# A nanobody against a bacterial anti-sigma factor antagonist

The target, a bacterial anti-sigma factor antagonist: MTVSPRRYANAVVLSVAGRLDQDTCDDFRLELMKHVEQTARDGGAIVLDLGGLEYVSSAGLRCFMLASRQAKSQHGRILVASLQPMVAEIFEISHFNLVFQVLPTVREALGATSSDALAAYEKA

The starting nanobody, numbered sequentially along its chain: QLQLVESGGGLVQAGGSMRLSCAASGSGPGSWEGWHRQAPGKQRELVAAIYDEFTMFDDSVKGRFTISRDNTKNTVYLQMNSLKVEDTAVYYCARIVLEPPRRLYWGQGTQVTVSS

This is the structural model for those sequences.
């Protein structure tokens, strides 16, 4: 499992690939929370690009919930983009759309954060 | 087979309180569990959910309802306070086992009627 960060103005896109399960969730949690804490200092947003995420376990969902709680306490934003069908079904059943704004694409998610972030994305 | 059995429904006056219980066989840590309700002529909607230490609530019940789990009894509770007539519905508990094979289970439903 891999996490690849890219910065676009004051937004960070975290591209996640592989499986988020019991074996991978601790490393993912540490990486994710680092970016969430940085967002509080920068006043920016995180876009979780889950286009490469093939599977998420209950332990993995807990990681997303922890990040959401921290971001809210800091007045930060986390958006979710590009869910694969299996993961999208899990989000719908678990009502995670009440926790996160979910958009079809990274481009749309960045557009929802700021025009500067979208412009930076389109130049890359 | 996992079975969910609701209890605790009935008639209550507006402003009153009621606790619903959902007892289950099986399922380990990390299961998503929740309560839905369906009023006459309306679609079934989420009321509250519990997942590990995290809870989620529909906006219409925030501050009035709480959800909890007793792991020793494998039971989920919905505590409903300050009940309103619009809370009248059939309440269903649900459980999702997210590990493969992924499964969704529903209880039989219990009627809650709030009179003015």
């Amino acid at each position: 499992m891999t996490v690849s960060p890219r910065r676009y103005a004051n937004a960070v896109v975290l591209s996640v690939a592989g499986r988020l399960d019991q074996d991978t969730c601790d490393d993912f949690r540490l990486e994710l929370m680092k970016h969430v804490e940085q967002t509080a200092r920068d006043g920016g947003a995180i876009v979780l690009d889950l286009g490469g995420l093939e599977y998420v376990s209950s332990a993995g969902l807990r990681c997303f919930m922890l990040a959401s709680r921290q971001a809210k306490s800091q007045h930060g934003r986390i958006l979710v983009a590009s869910l694969q069908p299996m993961v999208a079904e899990i989000f719908e059943i678990s009502h995670f759309n009440l926790v996160f704004q979910v958009l079809p694409t990274v481009r749309e998610a960045l557009g929802a954060t700021s025009s500067d972030a979208l412009a930076a994305y389109e130049k890359a | 087979q996992l079975q969910l059995v609701e209890s605790g429904g009935g008639l209550v006056q507006a402003g009153g309180s009621m606790r619903l219980s959902c007892a289950a066989s099986g399922s380990g840590p990390g299961s998503w569990e929740g309560w839905h309700r369906q009023a006459p002529g309306k679609q079934r909607e989420l009321v509250a959910a519990i997942y590990d230490e995290f809870t989620m609530f529909d906006d219409s019940v925030k501050g009035r309802f709480t959800i909890s789990r007793d792991n020793t009894k494998n039971t989920v509770y919905l505590q409903m306070n300050s009940l309103k007539v619009e809370d009248t519905a059939v309440y269903y508990c649900a459980r999702i086992v997210l590990e493969p094979p992924r499964r969704l289970y529903w209880g039989q439903g219990t009627q809650v009627t709030v009179s003015s």

All structures and binding outcomes were predicted by computation, and none was measured.

## CDR2 and CDR3 along the target's helices

The first design combined Met56→Ile in CDR2 with Arg102→Pro in CDR3, and its predicted hold on the target was stronger than the starting nanobody's. Met56 had touched the target's Val99, whereas the branched isoleucine also reached His95 and Leu98 there. Pro102 gave up arginine's salt bridge to the target's Glu89 but lay against Met86, Glu89 and Ile90. Broader packing at either site may explain the gain. This became the parent sequence, the base for further edits.

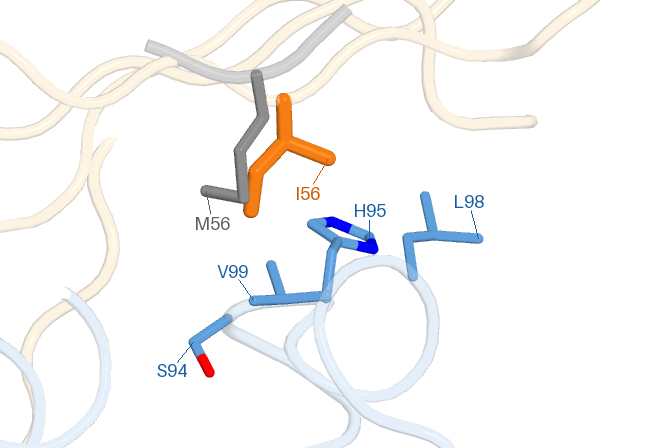
Met56→Ile beside the target's His95, Leu98 and Val99, with the old side chain gray, the new one orange and target residues blue. Each close-up shows one of several predicted models, with close polar atoms joined by dashes; some don't hold up in repeat predictions, and the text doesn't count them.

After Pro100→Arg and Pro102→Val in CDR3, modelled binding fell below that of the parent sequence. Pro100 had rested on the target's Tyr55, while arginine brought a positive charge near the target's Arg19. Val102 kept only Ile90 of proline's three target partners. Repulsion and thinner packing could both have contributed.

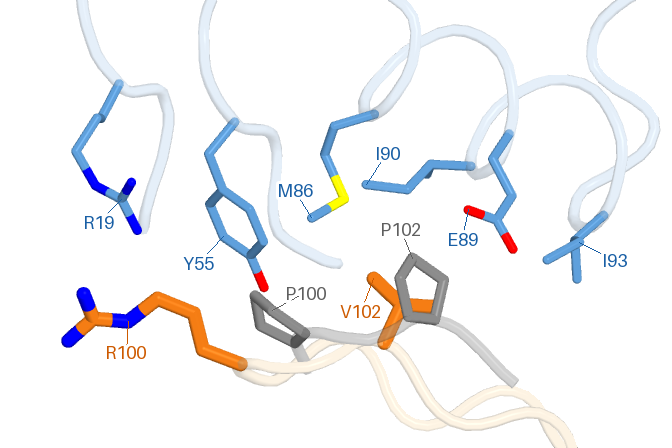
Pro100→Arg and Pro102→Val with the target's Arg19, Tyr55, Met86, Glu89 and Ile90.

When Ile96→Leu and Leu98→His were introduced into CDR3, the predicted complex was weaker. Position 96 still met the target's Ile93. His98 added hydrogen bonds to the target's Val56 and Ser58 but lost leucine's contacts with Leu61 and Ile90, so the polar bonds may have been poor compensation for hydrophobic packing.

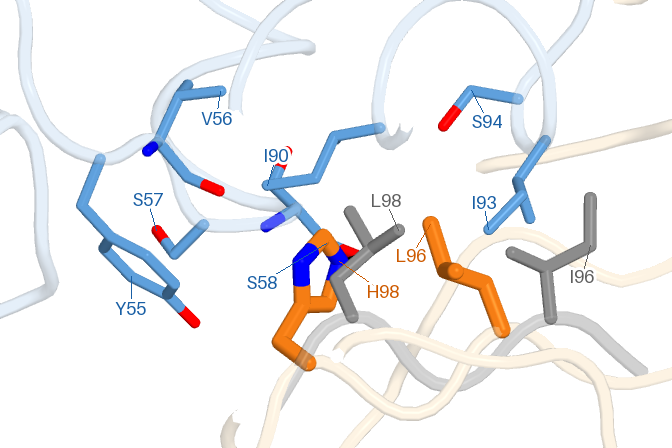
Ile96→Leu and Leu98→His with the target's Val56, Ser58, Ile90 and Ile93.

In the Leu104→Ile variant, the nanobody's computed hold was essentially unchanged. This CDR3 residue went from grazing the target's Ile93 to resting against it, and the binder's Trp32 gained contact with the target's Ser94. Either isomer seemed acceptable, and the parent sequence kept leucine.

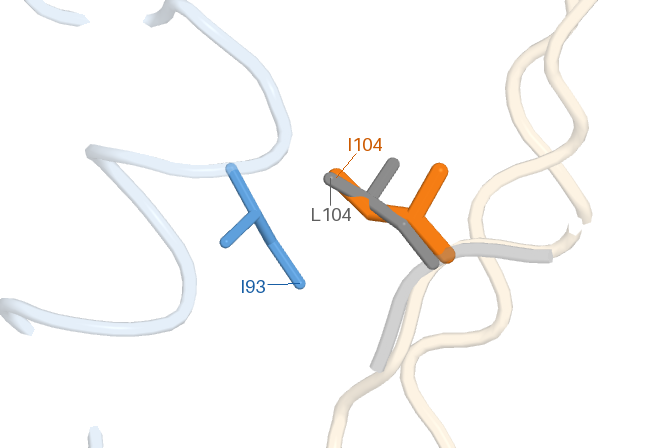
Leu104→Ile beside the target's Ile93.

## Around the target's Arg62 and Ile90

With Tyr51→Ser and Phe57→Met in CDR2, modelled binding dropped sharply. Tyr51 had lain against the target's Ser58 and Arg62, while Phe57 only brushed the target's Leu98. The variant could not be placed reliably on the target, so the effect of removing these two rings could not be traced to new contacts.

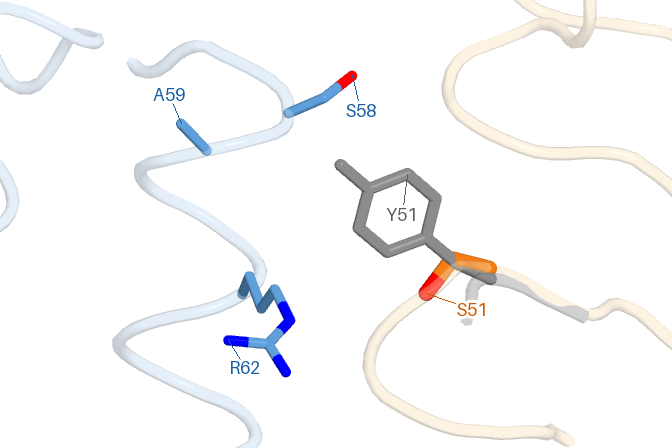
Tyr51→Ser, laid onto the parent sequence's pose, near the target's Ser58, Ala59 and Arg62.

Introducing Asp52→Arg and Ile96→Arg made the predicted complex far weaker. Asp52 had formed a salt bridge with the target's Arg62, and arginine set two positive charges together instead. The binder's neighbouring Glu53 also lost its bridge to the target's Arg69. Arg96 hydrogen-bonded to the backbone of the target's Ile93, but putting a charge at a hydrophobic contact may have added to the cost.

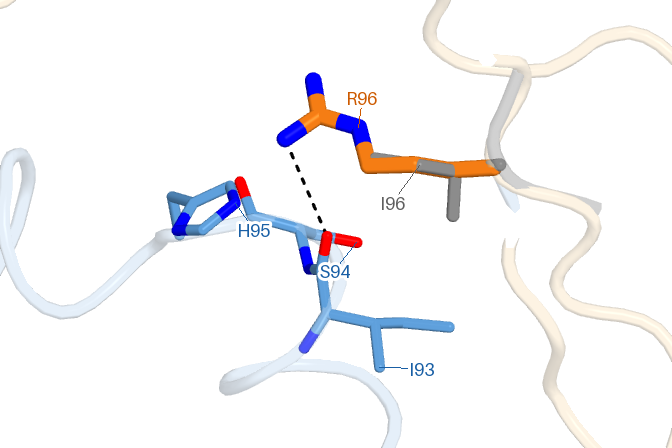
Ile96→Arg beside the target's Ile93, Ser94 and His95.

In the Pro102→Tyr variant, the expected hold was weaker. The ring kept contact with the target's Met86 and Ile90 and reached Tyr55, but left Glu89. Proline's compact shape, or its restraint of the CDR3 backbone, probably mattered more than extra reach.

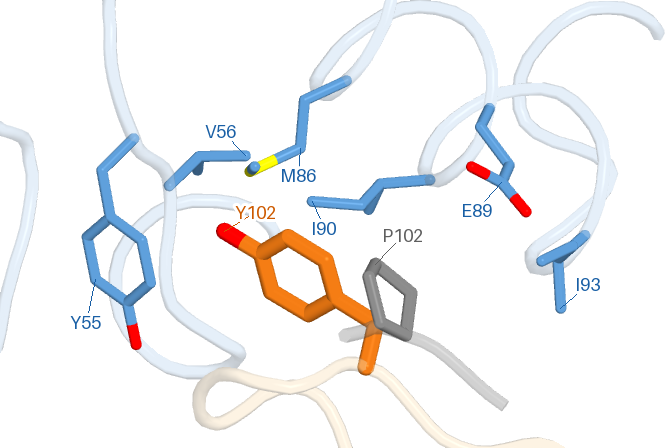
Pro102→Tyr among the target's Tyr55, Met86, Glu89 and Ile90.

Computed binding after Phe54→Val in CDR2 fell far below that of the parent sequence. Phenylalanine had spanned Arg62, Met65, Leu66 and Arg69 along one face of a target helix, and valine reached only the first two. The binder's Glu53 also lost its salt bridges to both arginines. The ring apparently covered this surface while helping to position its neighbour.

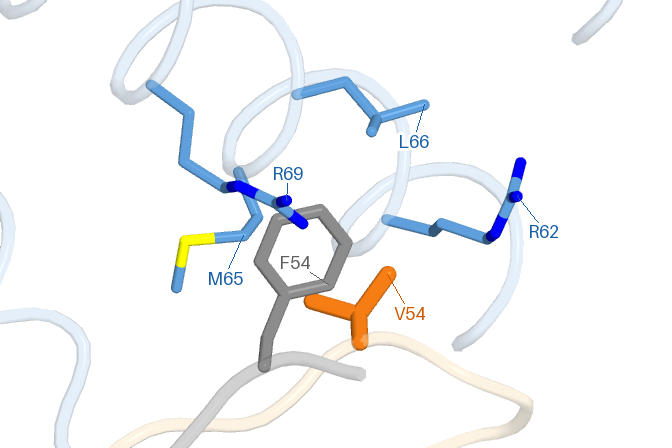
Phe54→Val against the target's Arg62, Met65, Leu66 and Arg69.

When Tyr51→Ile was introduced, the modelled complex was much tighter. Tyrosine had contacted the target's polar Ser58 and Arg62, whereas isoleucine settled against Met65 and Phe96, a hydrophobic patch that plausibly suited an aliphatic side chain. The binder's Trp32, in CDR1, left that patch to lie against the target's Ser94 and hydrogen-bond to its backbone. This design became the parent sequence.

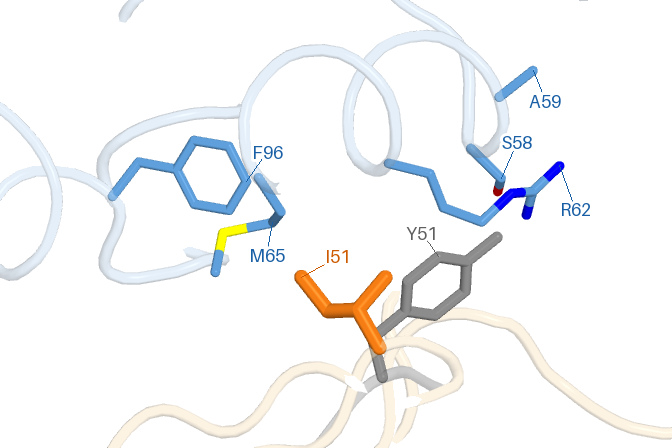
Tyr51→Ile with the target's Ser58, Arg62, Met65 and Phe96.

## CDR1, CDR2 and the surface around the target's Ser94

With Pro29→Ser in CDR1 and Phe57→Tyr in CDR2, the predicted hold was much weaker. Position 29 made no lasting target contact before or after, and Tyr57 lost phenylalanine's faint touch on the target's Leu98. The binder's Pro102 also slipped from the target's Glu89, but these changes hardly explain so large a loss. Altered loop shape is one possibility.

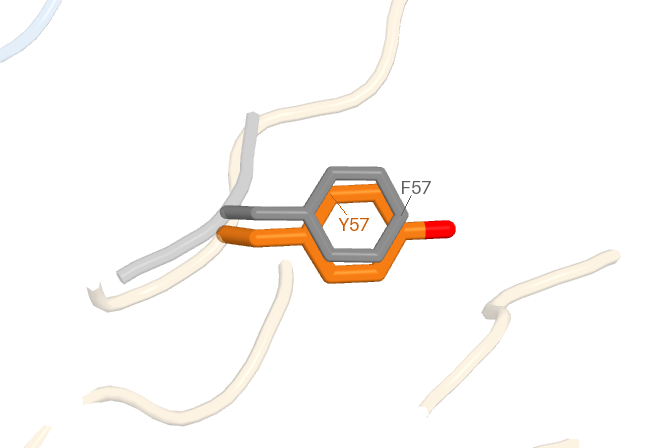
Phe57→Tyr, with no target residue near enough to be drawn.

Following Trp32→Gln and Phe54→Leu, modelled binding moved steeply downward. Gln32 hydrogen-bonded to the target's Ser94 but lacked tryptophan's packing there. Leu54 still reached the target's Met65, Leu66 and Arg69 and added Arg62, while the binder's Glu53 lost its bridge to Arg69. Losing either broad aromatic surface could have been responsible.

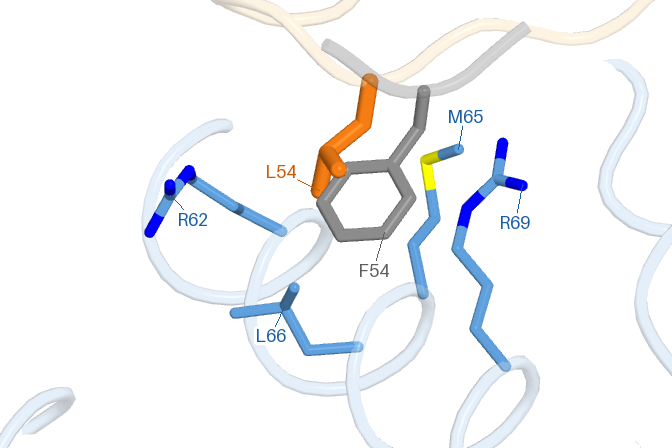
Phe54→Leu against the target's Arg62, Met65, Leu66 and Arg69.

When Glu53→Tyr and Ile96→Val came in together, the computed complex was far weaker. Tyr53 traded a salt bridge with the target's Arg69 for glancing contact with Leu66 and Arg69. The shorter Val96 kept the target's Ile93 but no longer reached Ser94. Each edit removed an interaction, and their costs could not be separated.

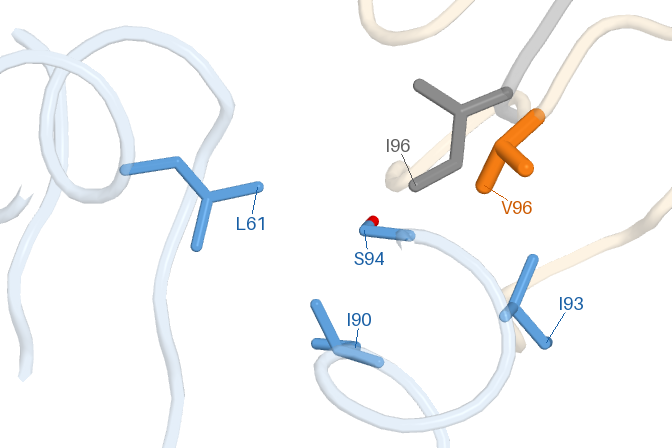
Ile96→Val near the target's Leu61, Ile90, Ile93 and Ser94.

In the design carrying Glu33→Met in CDR1 and Asp52→Tyr in CDR2, the predicted hold was stronger. Tyr52 gave up the salt bridge to the target's Arg62 but spread across Ser58, Ala59 and Arg62. The binder's Ile51 shifted from the target's Met65 and Phe96 to Leu61. Wider packing may have outweighed the lost charge pair, although position 33, without steady target contact in either form, could have helped indirectly. Both edits entered the parent sequence.

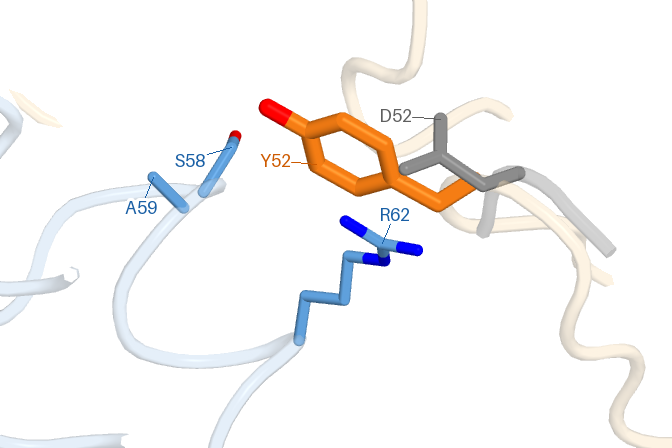
Asp52→Tyr beside the target's Ser58, Ala59 and Arg62.

After Trp32→Gln and Pro100→Gly, modelled binding stayed about level, and neither edit was kept. Gln32 replaced tryptophan's contacts at the target's Ser94 with hydrogen bonds to Ser58 and Ser94, while Gly100 lost proline's contact with the target's Met86. This tolerance hinted that Phe54→Leu had been the costlier edit when paired with Trp32→Gln, though the parent sequence had changed since.

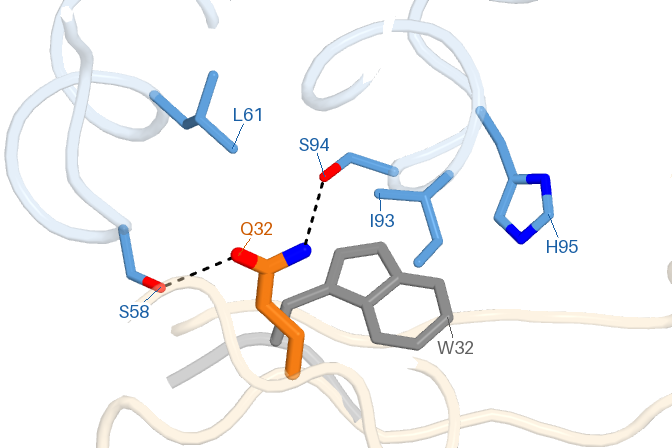
Trp32→Gln with the target's Ser58, Leu61 and Ser94.

## The helical faces at the target's Ile93 and Leu66

When Ile96→Trp was introduced, the predicted complex was weaker. Tryptophan stayed on the target's Ile93 and hydrogen-bonded to its backbone, but lost contact with Ser94. The binder's Trp32 also lost its bond to that serine and moved against the target's Leu61 and Phe96, suggesting that the added bulk displaced neighbouring side chains.

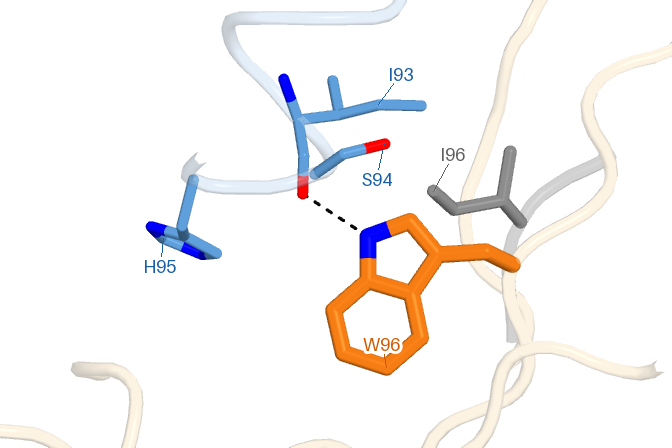
Ile96→Trp beside the target's Ile93, Ser94 and His95.

In the variant with Phe54→Leu and Pro102→Glu, the computed hold was much weaker. Leu54 touched the same four target residues as phenylalanine, so any cost there was not evident from its partners. Glu102 kept the target's Met86 and Ile90 but placed a negative charge near Glu89, where repulsion was likely.

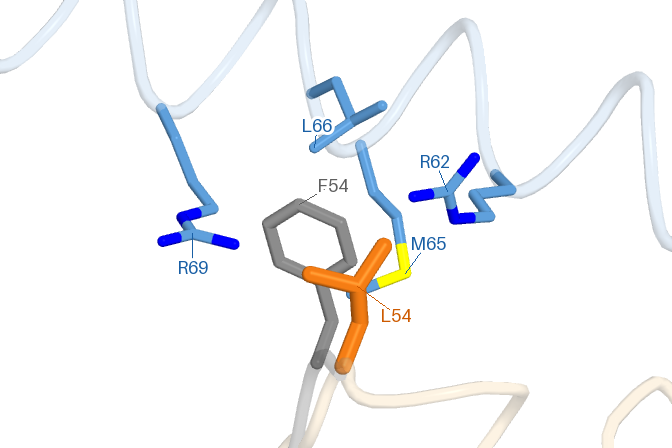
Phe54→Leu alongside the target's Arg62, Met65, Leu66 and Arg69.

## The interface as a whole

The best design overall carried Glu33→Met, Tyr51→Ile, Asp52→Tyr, Met56→Ile and Arg102→Pro. It was predicted to bind far better than the starting nanobody, and its interface was modelled with confidence.

Its sequence: QLQLVESGGGLVQAGGSMRLSCAASGSGPGSWMGWHRQAPGKQRELVAAIIYEFTIFDDSVKGRFTISRDNTKNTVYLQMNSLKVEDTAVYYCARIVLEPPPRLYWGQGTQVTVSS

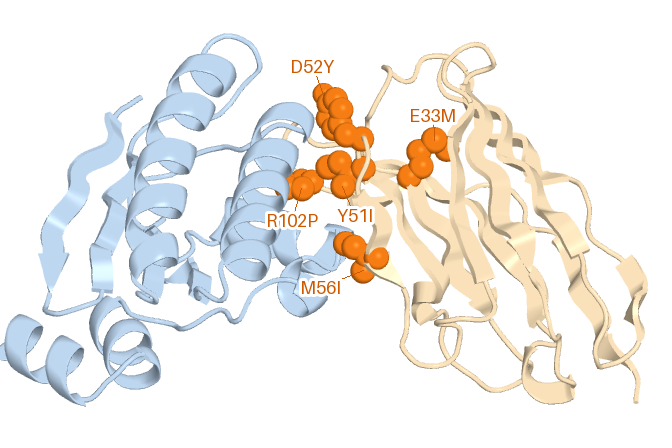
The final complex, with the target pale blue, the binder pale orange and side chains that differ from the start as orange spheres.

The predictions favored close, largely hydrophobic coverage of the target's helices. In CDR2, the clearest preferences were an aliphatic Ile51, finally resting on the target's Leu61, and an aromatic Phe54 spanning its Arg62, Met65, Leu66 and Arg69. Paired edits also supported a Tyr52 ring and an acidic Glu53 at the target's Arg62, and a branched Ile56 against its Phe96, Leu98 and Val99.

In CDR3, they favored a medium-sized hydrophobic Ile96 on the target's Ile93 and Ser94, a nonpolar Leu98 reaching its Ile90, and a compact Pro102 against its Met86, Glu89 and Ile90. Binder position 104, and perhaps 32 and 100, allowed some latitude.

They disfavored shrinking the binder's Phe54 and putting large rings at 96 or 102. On the less direct evidence of paired edits, they also argued against replacing the binder's Phe57, despite its scant contact, and against placing like charges beside the target's Arg19, Arg62 or Glu89.